# Stepwise changes to a nanobody against a RelE/ParE family toxin

The target is a type II toxin-antitoxin system RelE/ParE family toxin from Candidatus Micrarchaeota.

Target sequence: MSNSNLSIFEIKQVDEIEKDFKKIHVQGFGEDFERFLKALPGMLEEKEFYRYQGFVEISGLGKVVGNVYKARKVHCKSLHCKDKFRVIFQVFNKKVRVIEVYYKGNRENEDRQRILKYCQTPP

Starting nanobody, numbered sequentially along the chain: QVQLQESGGGLVQAGGSLRLSCAASGSSISNYVMGWYRQAPGKQRELVAVIYRKYASYADSVKGRFTISRDNAKNTVYLQMDSLRPEDTAVYYCNAMKDYYGSGDYWGQGTQVTVSS

In silico complex, binder last:
Amino acid sequence: MSNSNLSIFEIKQVDEIEKDFKKIHVQGFGEDFERFLKALPGMLEEKEFYRYQGFVEISGLGKVVGNVYKARKVHCKSLHCKDKFRVIFQVFNKKVRVIEVYYKGNRENEDRQRILKYCQTPP
Amino acid sequence: QVQLQESGGGLVQAGGSLRLSCAASGSSISNYVMGWYRQAPGKQRELVAVIYRKYASYADSVKGRFTISRDNAKNTVYLQMDSLRPEDTAVYYCNAMKDYYGSGDYWGQGTQVTVSS
């Protein structure tokens, strides 16, 4: 029997995530989002996770600490889709700050002002 | 296709321990995101623990008391539940998801855990 290792990544969310979630009027997505967040530390332990896991690094941000990624493949059971939601998060020194979650039906791209607000400091 | 069967539930006194098993068949679960969920009567189902490969994450309510693990050779996932409390009483379900984006989302039928004071 293999023993599990606890991931060393810590996940925190900015206050605005609760407001983002209220704008997402998709029943049951809360469970999908929670599952995504709970799995994320293990995914980040993989080398080059961004090439194989539906993550894209956001460039052109200027003075940010660490790296900022967009998760493009977040499953939503009620909509039977895996590419309509986006989660934006910052990674530095084994810490993760979740910056934004959005439904592409509501907006096309991430909130770059919010990224710059939070990501000029370590998570 | 993956089929999941939970076992190991039962009645236990508060402070006690139980070990749940989730045996998978149909495909290897080695690259699946495996999870345990629980549902108390009249409540929404909630996530308890997730394991991806060898890395685990837990709900705050069970951190330090529950341990998820997997044995890929036996195609089985476990939930070791220690320091049990009456509020842990629920039906526990095993879940397998082929990847983050939810391809191949499979559920077991559940196993009852009842914690008495």
């Amino acid at each position: 029997m293999s023993n599990s290792n606890l991931s060393i990544f810590e996940i925190k969310q900015v206050d605005e995530i609760e407001k983002d979630f209220k704008k997402i009027h998709v029943q049951g997505f809360g469970e999908d989002f929670e599952r995504f967040l709970k799995a994320l530390p293990g995914m980040l332990e993989e080398k080059e996770f961004y090439r194989y896991q539906g993550f894209v690094e956001i460039s052109g941000l200027g003075k940010v600490v660490g790296n900022v990624y967009k998760a493009r493949k977040v499953h939503c059971k009620s909509l039977h889709c895996k590419d309509k939601f986006r989660v934006i998060f910052q990674v530095f020194n084994k810490k993760v700050r979740v910056i934004e979650v959005y439904y592409k039906g509501n907006r096309e791209n991430e909130d770059r002002q919010r990224i710059l607000k939070y990501c000029q400091t370590p998570p | 296709q993956v089929q999941l069967q939970e076992s190991g539930g039962g009645l236990v006194q508060a402070g006690g321990s139980l070990r749940l098993s989730c045996a998978a068949s149909g495909s290897s679960i080695s690259n699946y995101v495996m999870g345990w969920y629980r549902q108390a009567p009249g409540k929404q189902r909630e996530l308890v623990a997730v394991i991806y490969r060898k890395y685990a994450s837990y709900a705050d309510s069970v951190k330090g008391r529950f341990t998820i693990s997997r044995d890929n050779a036996k195609n089985t996932v476990y939930l070791q539940m220690d320091s049990l409390r009456p509020e842990d009483t629920a039906v526990y379900y095993c879940n397998a998801m082929k990847d983050y984006y939810g391809s191949g989302d499979y559920w077991g039928q559940g196993t009852q855990v009842t914690v008495s004071s």

All structures and binding effects here are predicted by computation, and none is an experimental measurement.

1. The first mutant combines Y58P in CDR2 with G102L and S103N in CDR3, and scores level with the starting design, which remains the template. Proline gives up the tyrosine's contact with target L6 but keeps the backbone hydrogen bond to target K38. N103 loses serine's hydrogen bond to target K82, which L102 only grazes. A new salt bridge from binder D60 to target K38 may offset these losses.

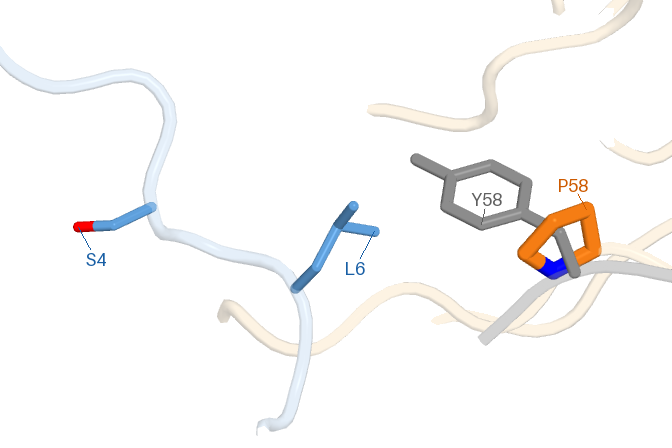
Y58P beside target S4 and L6, with the old side chain in gray, the new one in orange and target residues in blue. These views use one predicted model apiece and draw its polar contacts as dashes; the text goes by what most predictions agree on, which may be fewer bonds.

2. V50W and S57E, both in CDR2, are expected to reduce affinity sharply, and the template stands. There, V50 rests against target K38 and A39, while S57 hydrogen bonds to the backbone of target K38. The mutant cannot be placed reliably, so any explanation is an inference: both new side chains may be too large for this close approach to the helix.

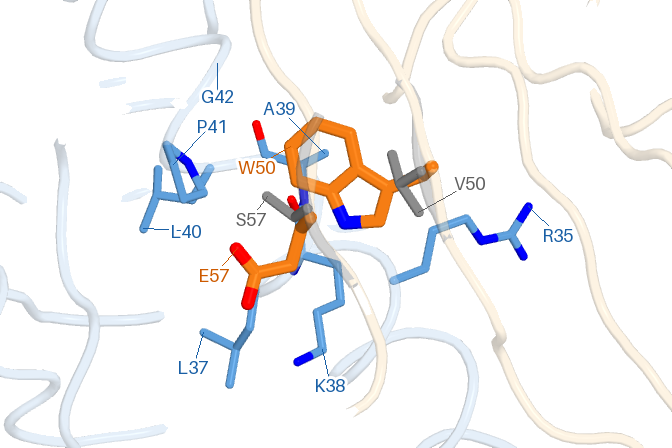
V50W and S57E laid onto the template's pose, near target K38, A39 and P41.

3. The predicted effect of K54R in CDR2 with Y100M and Y101F in CDR3 is strongly positive. R54 keeps the backbone pairing with target N5. M100 retains tyrosine's contacts with target F36 and M43, trades target A39 and F55 for R35, and adds a backbone hydrogen bond to target H75. Position 101 moves from target K73 to F36, G54, F55 and V74. Flexible methionine and hydroxyl-free phenylalanine plausibly fit this hydrophobic patch better, though no change is tested alone. This mutant becomes the template.

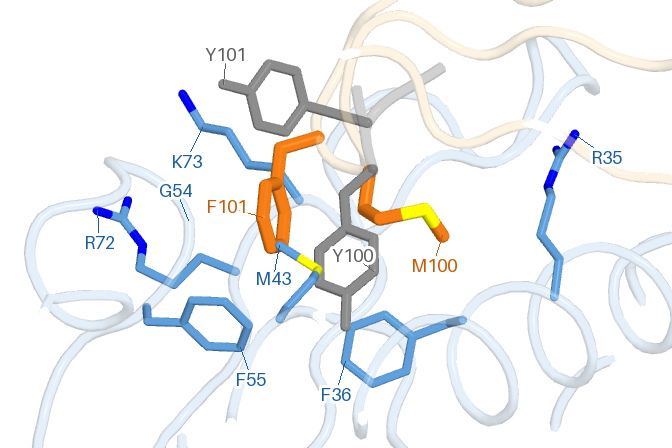
Y100M and Y101F with target R35, F36, M43, G54 and F55.

4. R54P and Y58D in CDR2, together with N95R in CDR3, rank much worse and are dropped. No dependable complex emerges. Proline has no amide hydrogen and could disturb the backbone pairing of R54 with target N5. Aspartate puts a charge where tyrosine meets the nonpolar target L6, and arginine replaces a hydrogen-bond partner of target R35 with a like charge. Any of these could be responsible.

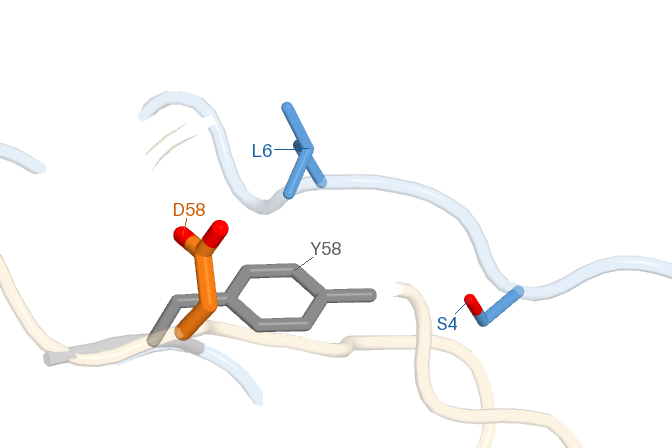
Y58D laid onto the template's pose, beside target S4 and L6.

5. With V50N and Y52F in CDR2 and F101W in CDR3, the mutant scores far below the template, and its binding mode is uncertain. Asparagine brings a polar group to valine's site against target K38 and A39. Binder Y52 touches target G42 and M43 and hydrogen bonds to the target's own Y52, which needs the hydroxyl that phenylalanine lacks. Tryptophan may also overfill the space beside target F55 and V74.

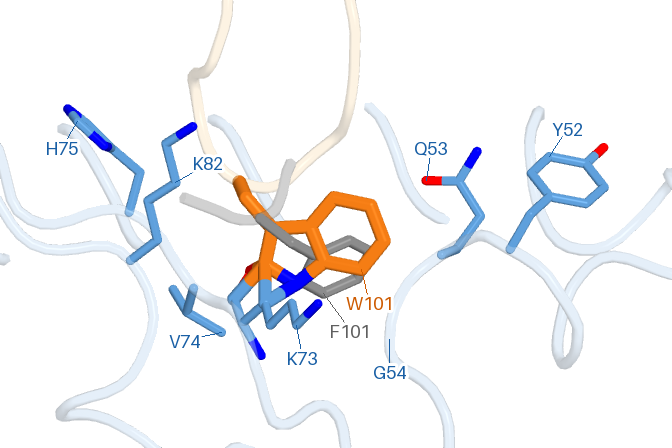
F101W with target Y52, Q53, G54, K73 and V74.

6. Pairing S57H in CDR2 with G104I in CDR3 is computed to be highly unfavorable, and no convincing pose is found. Histidine replaces the small hydroxyl that reaches the backbone of target K38. G104 has no lasting target contact, but a branched residue could restrict a loop conformation that glycine allows. The template is unchanged.

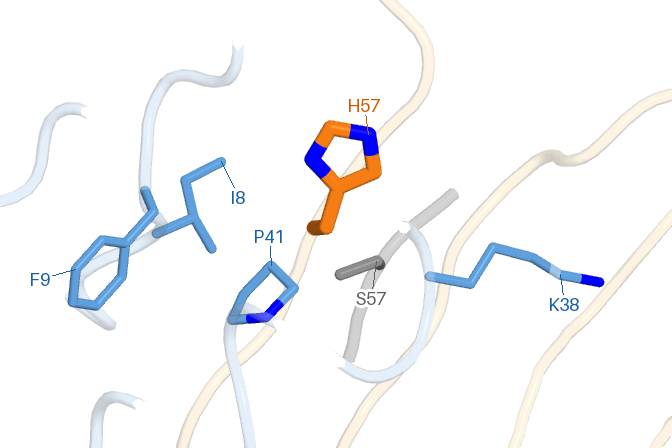
S57H near target I8, F9, K38 and P41.

7. S57D in CDR2 plus F101V and S103G in CDR3 also rank far worse. D57 still touches target K38 but loses the hydrogen bond to its backbone, as expected when a carboxylate replaces a donor. V101 leaves the patch around target F36 and F55 for Q53 and K73, and G103 loses only a glancing contact with target H75. The repeated losses when binder S57 is replaced make that change a suspect.

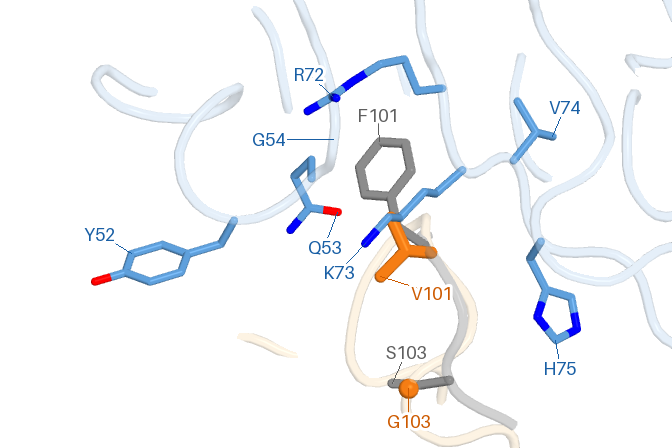
F101V and S103G with target Q53, G54, K73, V74 and H75.

8. The CDR3 changes M97L and S103G are expected to enhance affinity, and both enter the template. Leucine lies against target R35 and H75, as methionine does, and glycine brushes target H75, as serine does. Binder I51 and D71 even lose contacts, with target S4 and M1 respectively, so the contacts do not explain the gain. A less flexible side chain at 97 or an easier turn at 103 might contribute.

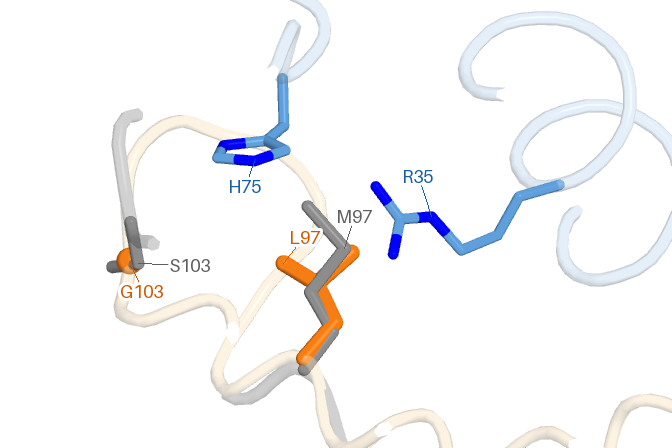
M97L and S103G beside target R35 and H75.

9. Y52F and A56P in CDR2, with M100F in CDR3, leave predicted affinity about the same and are not kept. F52 holds target G42 and M43 and adds E46, so the hydroxyl seems dispensable here. F100 keeps the backbone bond to target H75 and stays on the hydrophobic patch. P56 touches target S4, but binder positions 54 and 56 both lose their backbone pairing with target N5, and binder Y58 and I68 lose their links to target L6 and S4. Gains and losses may cancel.

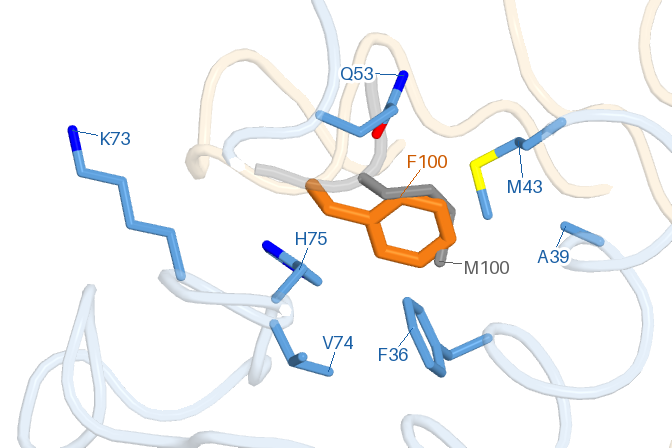
M100F among target F36, A39, M43 and H75.

10. For D99L and M100I in CDR3, the predicted effect is strongly negative. L99 moves from the edge of target H75 onto M43. I100 touches only target Y52, giving up target R35, F36 and M43 and the backbone bond to H75. Binder V50 and F101 lose contacts too, suggesting a shifted interface. Isoleucine's branch near the backbone may distort the loop, or the new leucine may displace it. The template stays.

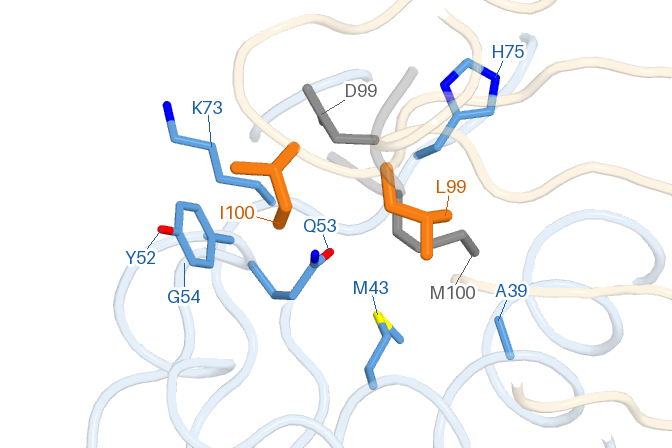
D99L and M100I, with the old binder laid onto the new pose, near target M43, Y52 and H75.

11. S57Y in CDR2 and N95K in CDR3 score far below the template and yield no trustworthy pose. Tyrosine has a hydroxyl, but probably holds it too far out to copy serine's bond to the backbone of target K38. Lysine, like the arginine in mutant 4, puts a positive charge where asparagine hydrogen bonds to target R35.

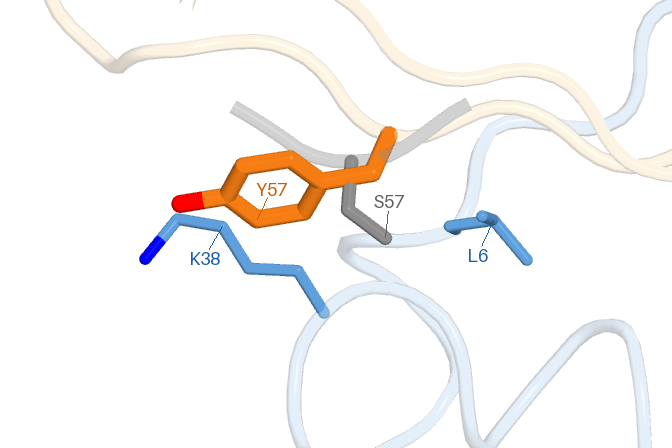
S57Y beside target L6 and K38.

12. The CDR1 changes S28N and V33I are computed to be neutral and are not adopted. Neither serine nor asparagine at 28 makes steady contact with the target. Isoleucine touches target A39 just as valine does, so its extra carbon finds no new partner. Binder I68 loses its backbone hydrogen bond to target S4 at little apparent cost.

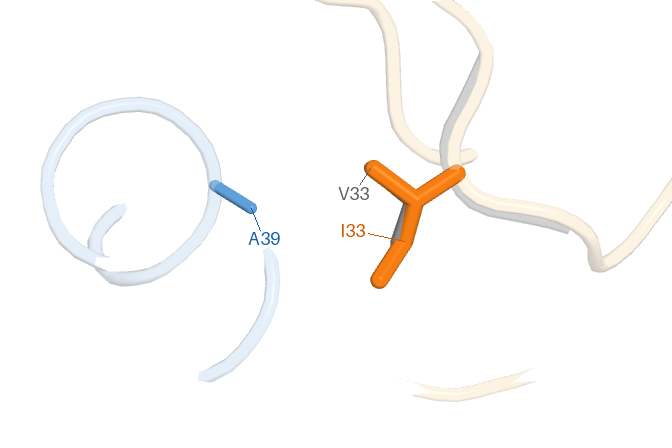
V33I beside target A39.

13. R53K in CDR2 with F101G in CDR3 ranks alongside the template, which is retained. Lysine preserves the salt bridge to target E46, suggesting that either positive residue serves. Glycine abandons the ring's contacts with target G54, F55, A71 and R72 and only skims target K73 and D83, while binder M100 loses target R35. The contacts do not explain why this costs so little, but the result cautions against giving F101 the credit for mutant 3.

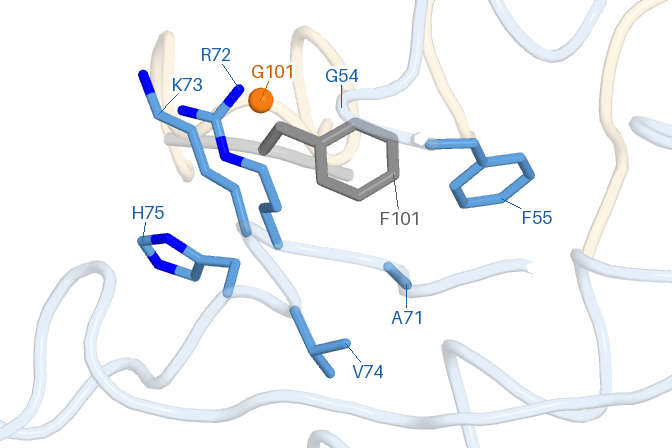
F101G with target G54, F55, A71 and R72.

14. Y55I and Y58S in CDR2 are expected to reduce affinity greatly and are discarded. I55 keeps the same neighbors, target S7, G42 and E45, though it may cover them less well than a flat ring. S58 keeps its backbone bond to target K38 but loses L6, a loss tolerated in mutants 1 and 9. Here, binder S57 also loses its bond to the backbone of target K38, which may matter more, and binder I68 loses its bond to target S4.

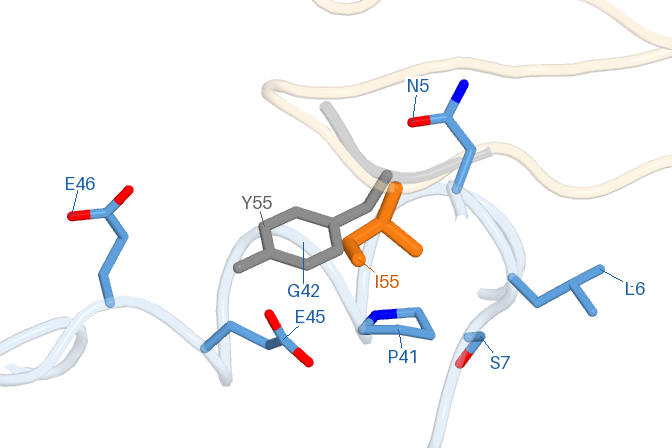
Y55I near target S7, G42 and E45.

15. A56D in CDR2 combined with L97Q in CDR3 ranks much worse, with no well-defined complex. A56 pairs its backbone with target N5, and L97 sits against target R35 and H75. Both changes put polar groups at nonpolar positions in the interface, where shedding water may be costly. Their separate effects are unknown, and neither is kept.

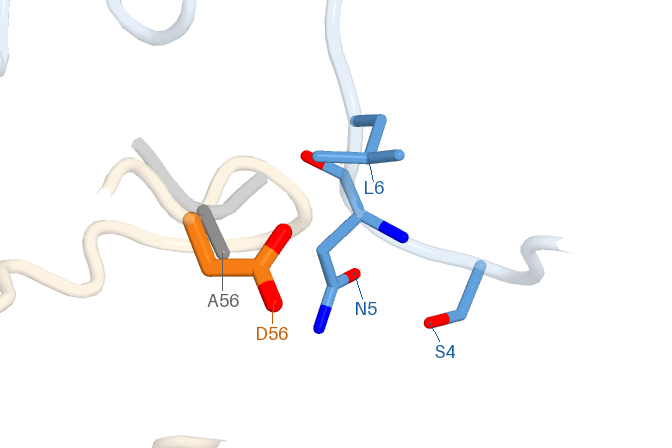
A56D beside target S4, N5 and L6.

16. G103I and D105N in CDR3 are computed to be unfavorable, by a smaller margin than mutant 15. I103 makes only light contact with target H75 and K82. N105 removes a like-charge approach to target D32 and keeps a hydrogen bond to target H75, but its link to target R35 drops from a salt bridge to a hydrogen bond. Binder M100 also slips from target R35 toward A39. The charge pair may be worth more than the repulsion costs, although I103 could contribute. The template holds.

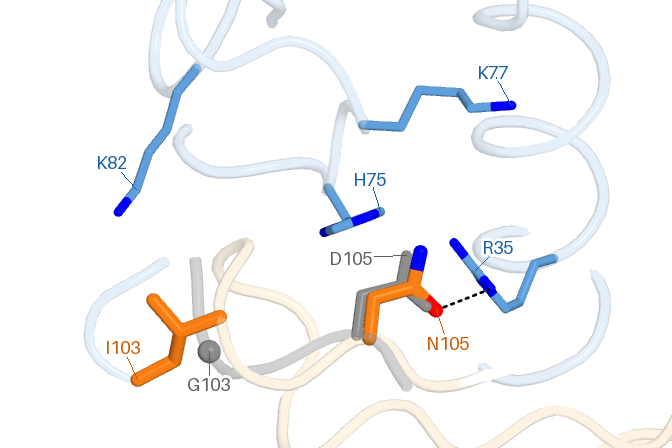
G103I and D105N with target R35, H75, K77 and K82.

17. S28N and Y32W in CDR1 score above the template and are both kept. Neither position has a steady target contact before or after, but neighboring binder V33 gains contact with target R35. Since S28N was part of the neutral mutant 12, Y32W is the likelier cause, perhaps by adjusting the loop, but it is not tested alone.

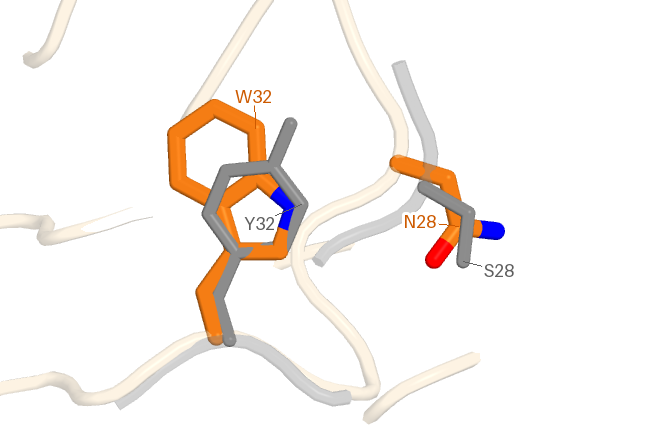
S28N and Y32W, with no target residue close enough to be drawn.

Mutant 17 is the best design overall. It carries S28N, Y32W, K54R, M97L, Y100M, Y101F and S103G, has a confidently predicted interface, and ranks far better than the start.

Final sequence: QVQLQESGGGLVQAGGSLRLSCAASGSNISNWVMGWYRQAPGKQRELVAVIYRRYASYADSVKGRFTISRDNAKNTVYLQMDSLRPEDTAVYYCNALKDMFGGGDYWGQGTQVTVSS

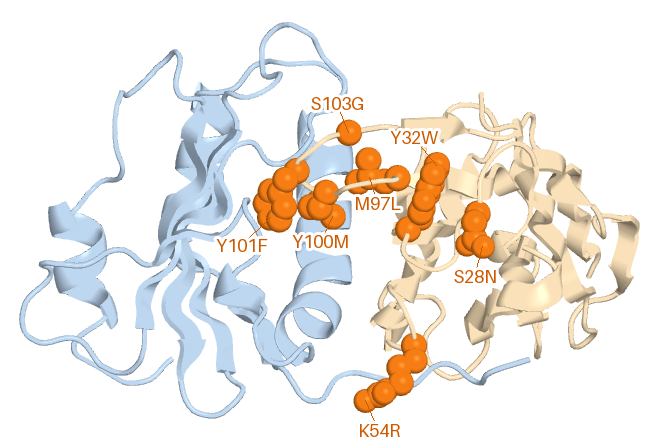
The final complex, with the target in pale blue, the binder in pale orange and side chains that differ from the start as orange spheres.

The predictions favor a binder that fits closely along the target helix carrying R35, K38 and A39, with the caveat that every mutant combines changes. In CDR2, they favor compact, nonpolar V50 and a small hydrogen-bond donor, S57, facing the backbone of target K38. Binder R53, or a lysine there, pairs with target E46, and binder Y55 covers target S7, G42 and E45. Binder positions 54 and 56 pair with the backbone of target N5, though one mutant loses this without a net penalty.

In CDR3, the predictions favor neutral, polar N95, hydrophobic L97 and acidic D105 around target R35. Binder position 100 suits methionine or phenylalanine, lying against target F36 and M43 while its backbone bonds to target H75. Binder F101 extends the hydrophobic contact but appears replaceable. Binder G103 and W32 accompany gains that direct contacts do not explain.

The changes to avoid, judging by the poorly ranked mutants, are bulky or acidic residues at binder position 57, large or polar ones at 50, and positive charge at 95. The predictions also argue against combining leucine at 99 with isoleucine at 100, introducing polar groups at both 56 and 97, or replacing the tyrosines at 55 and 58 together.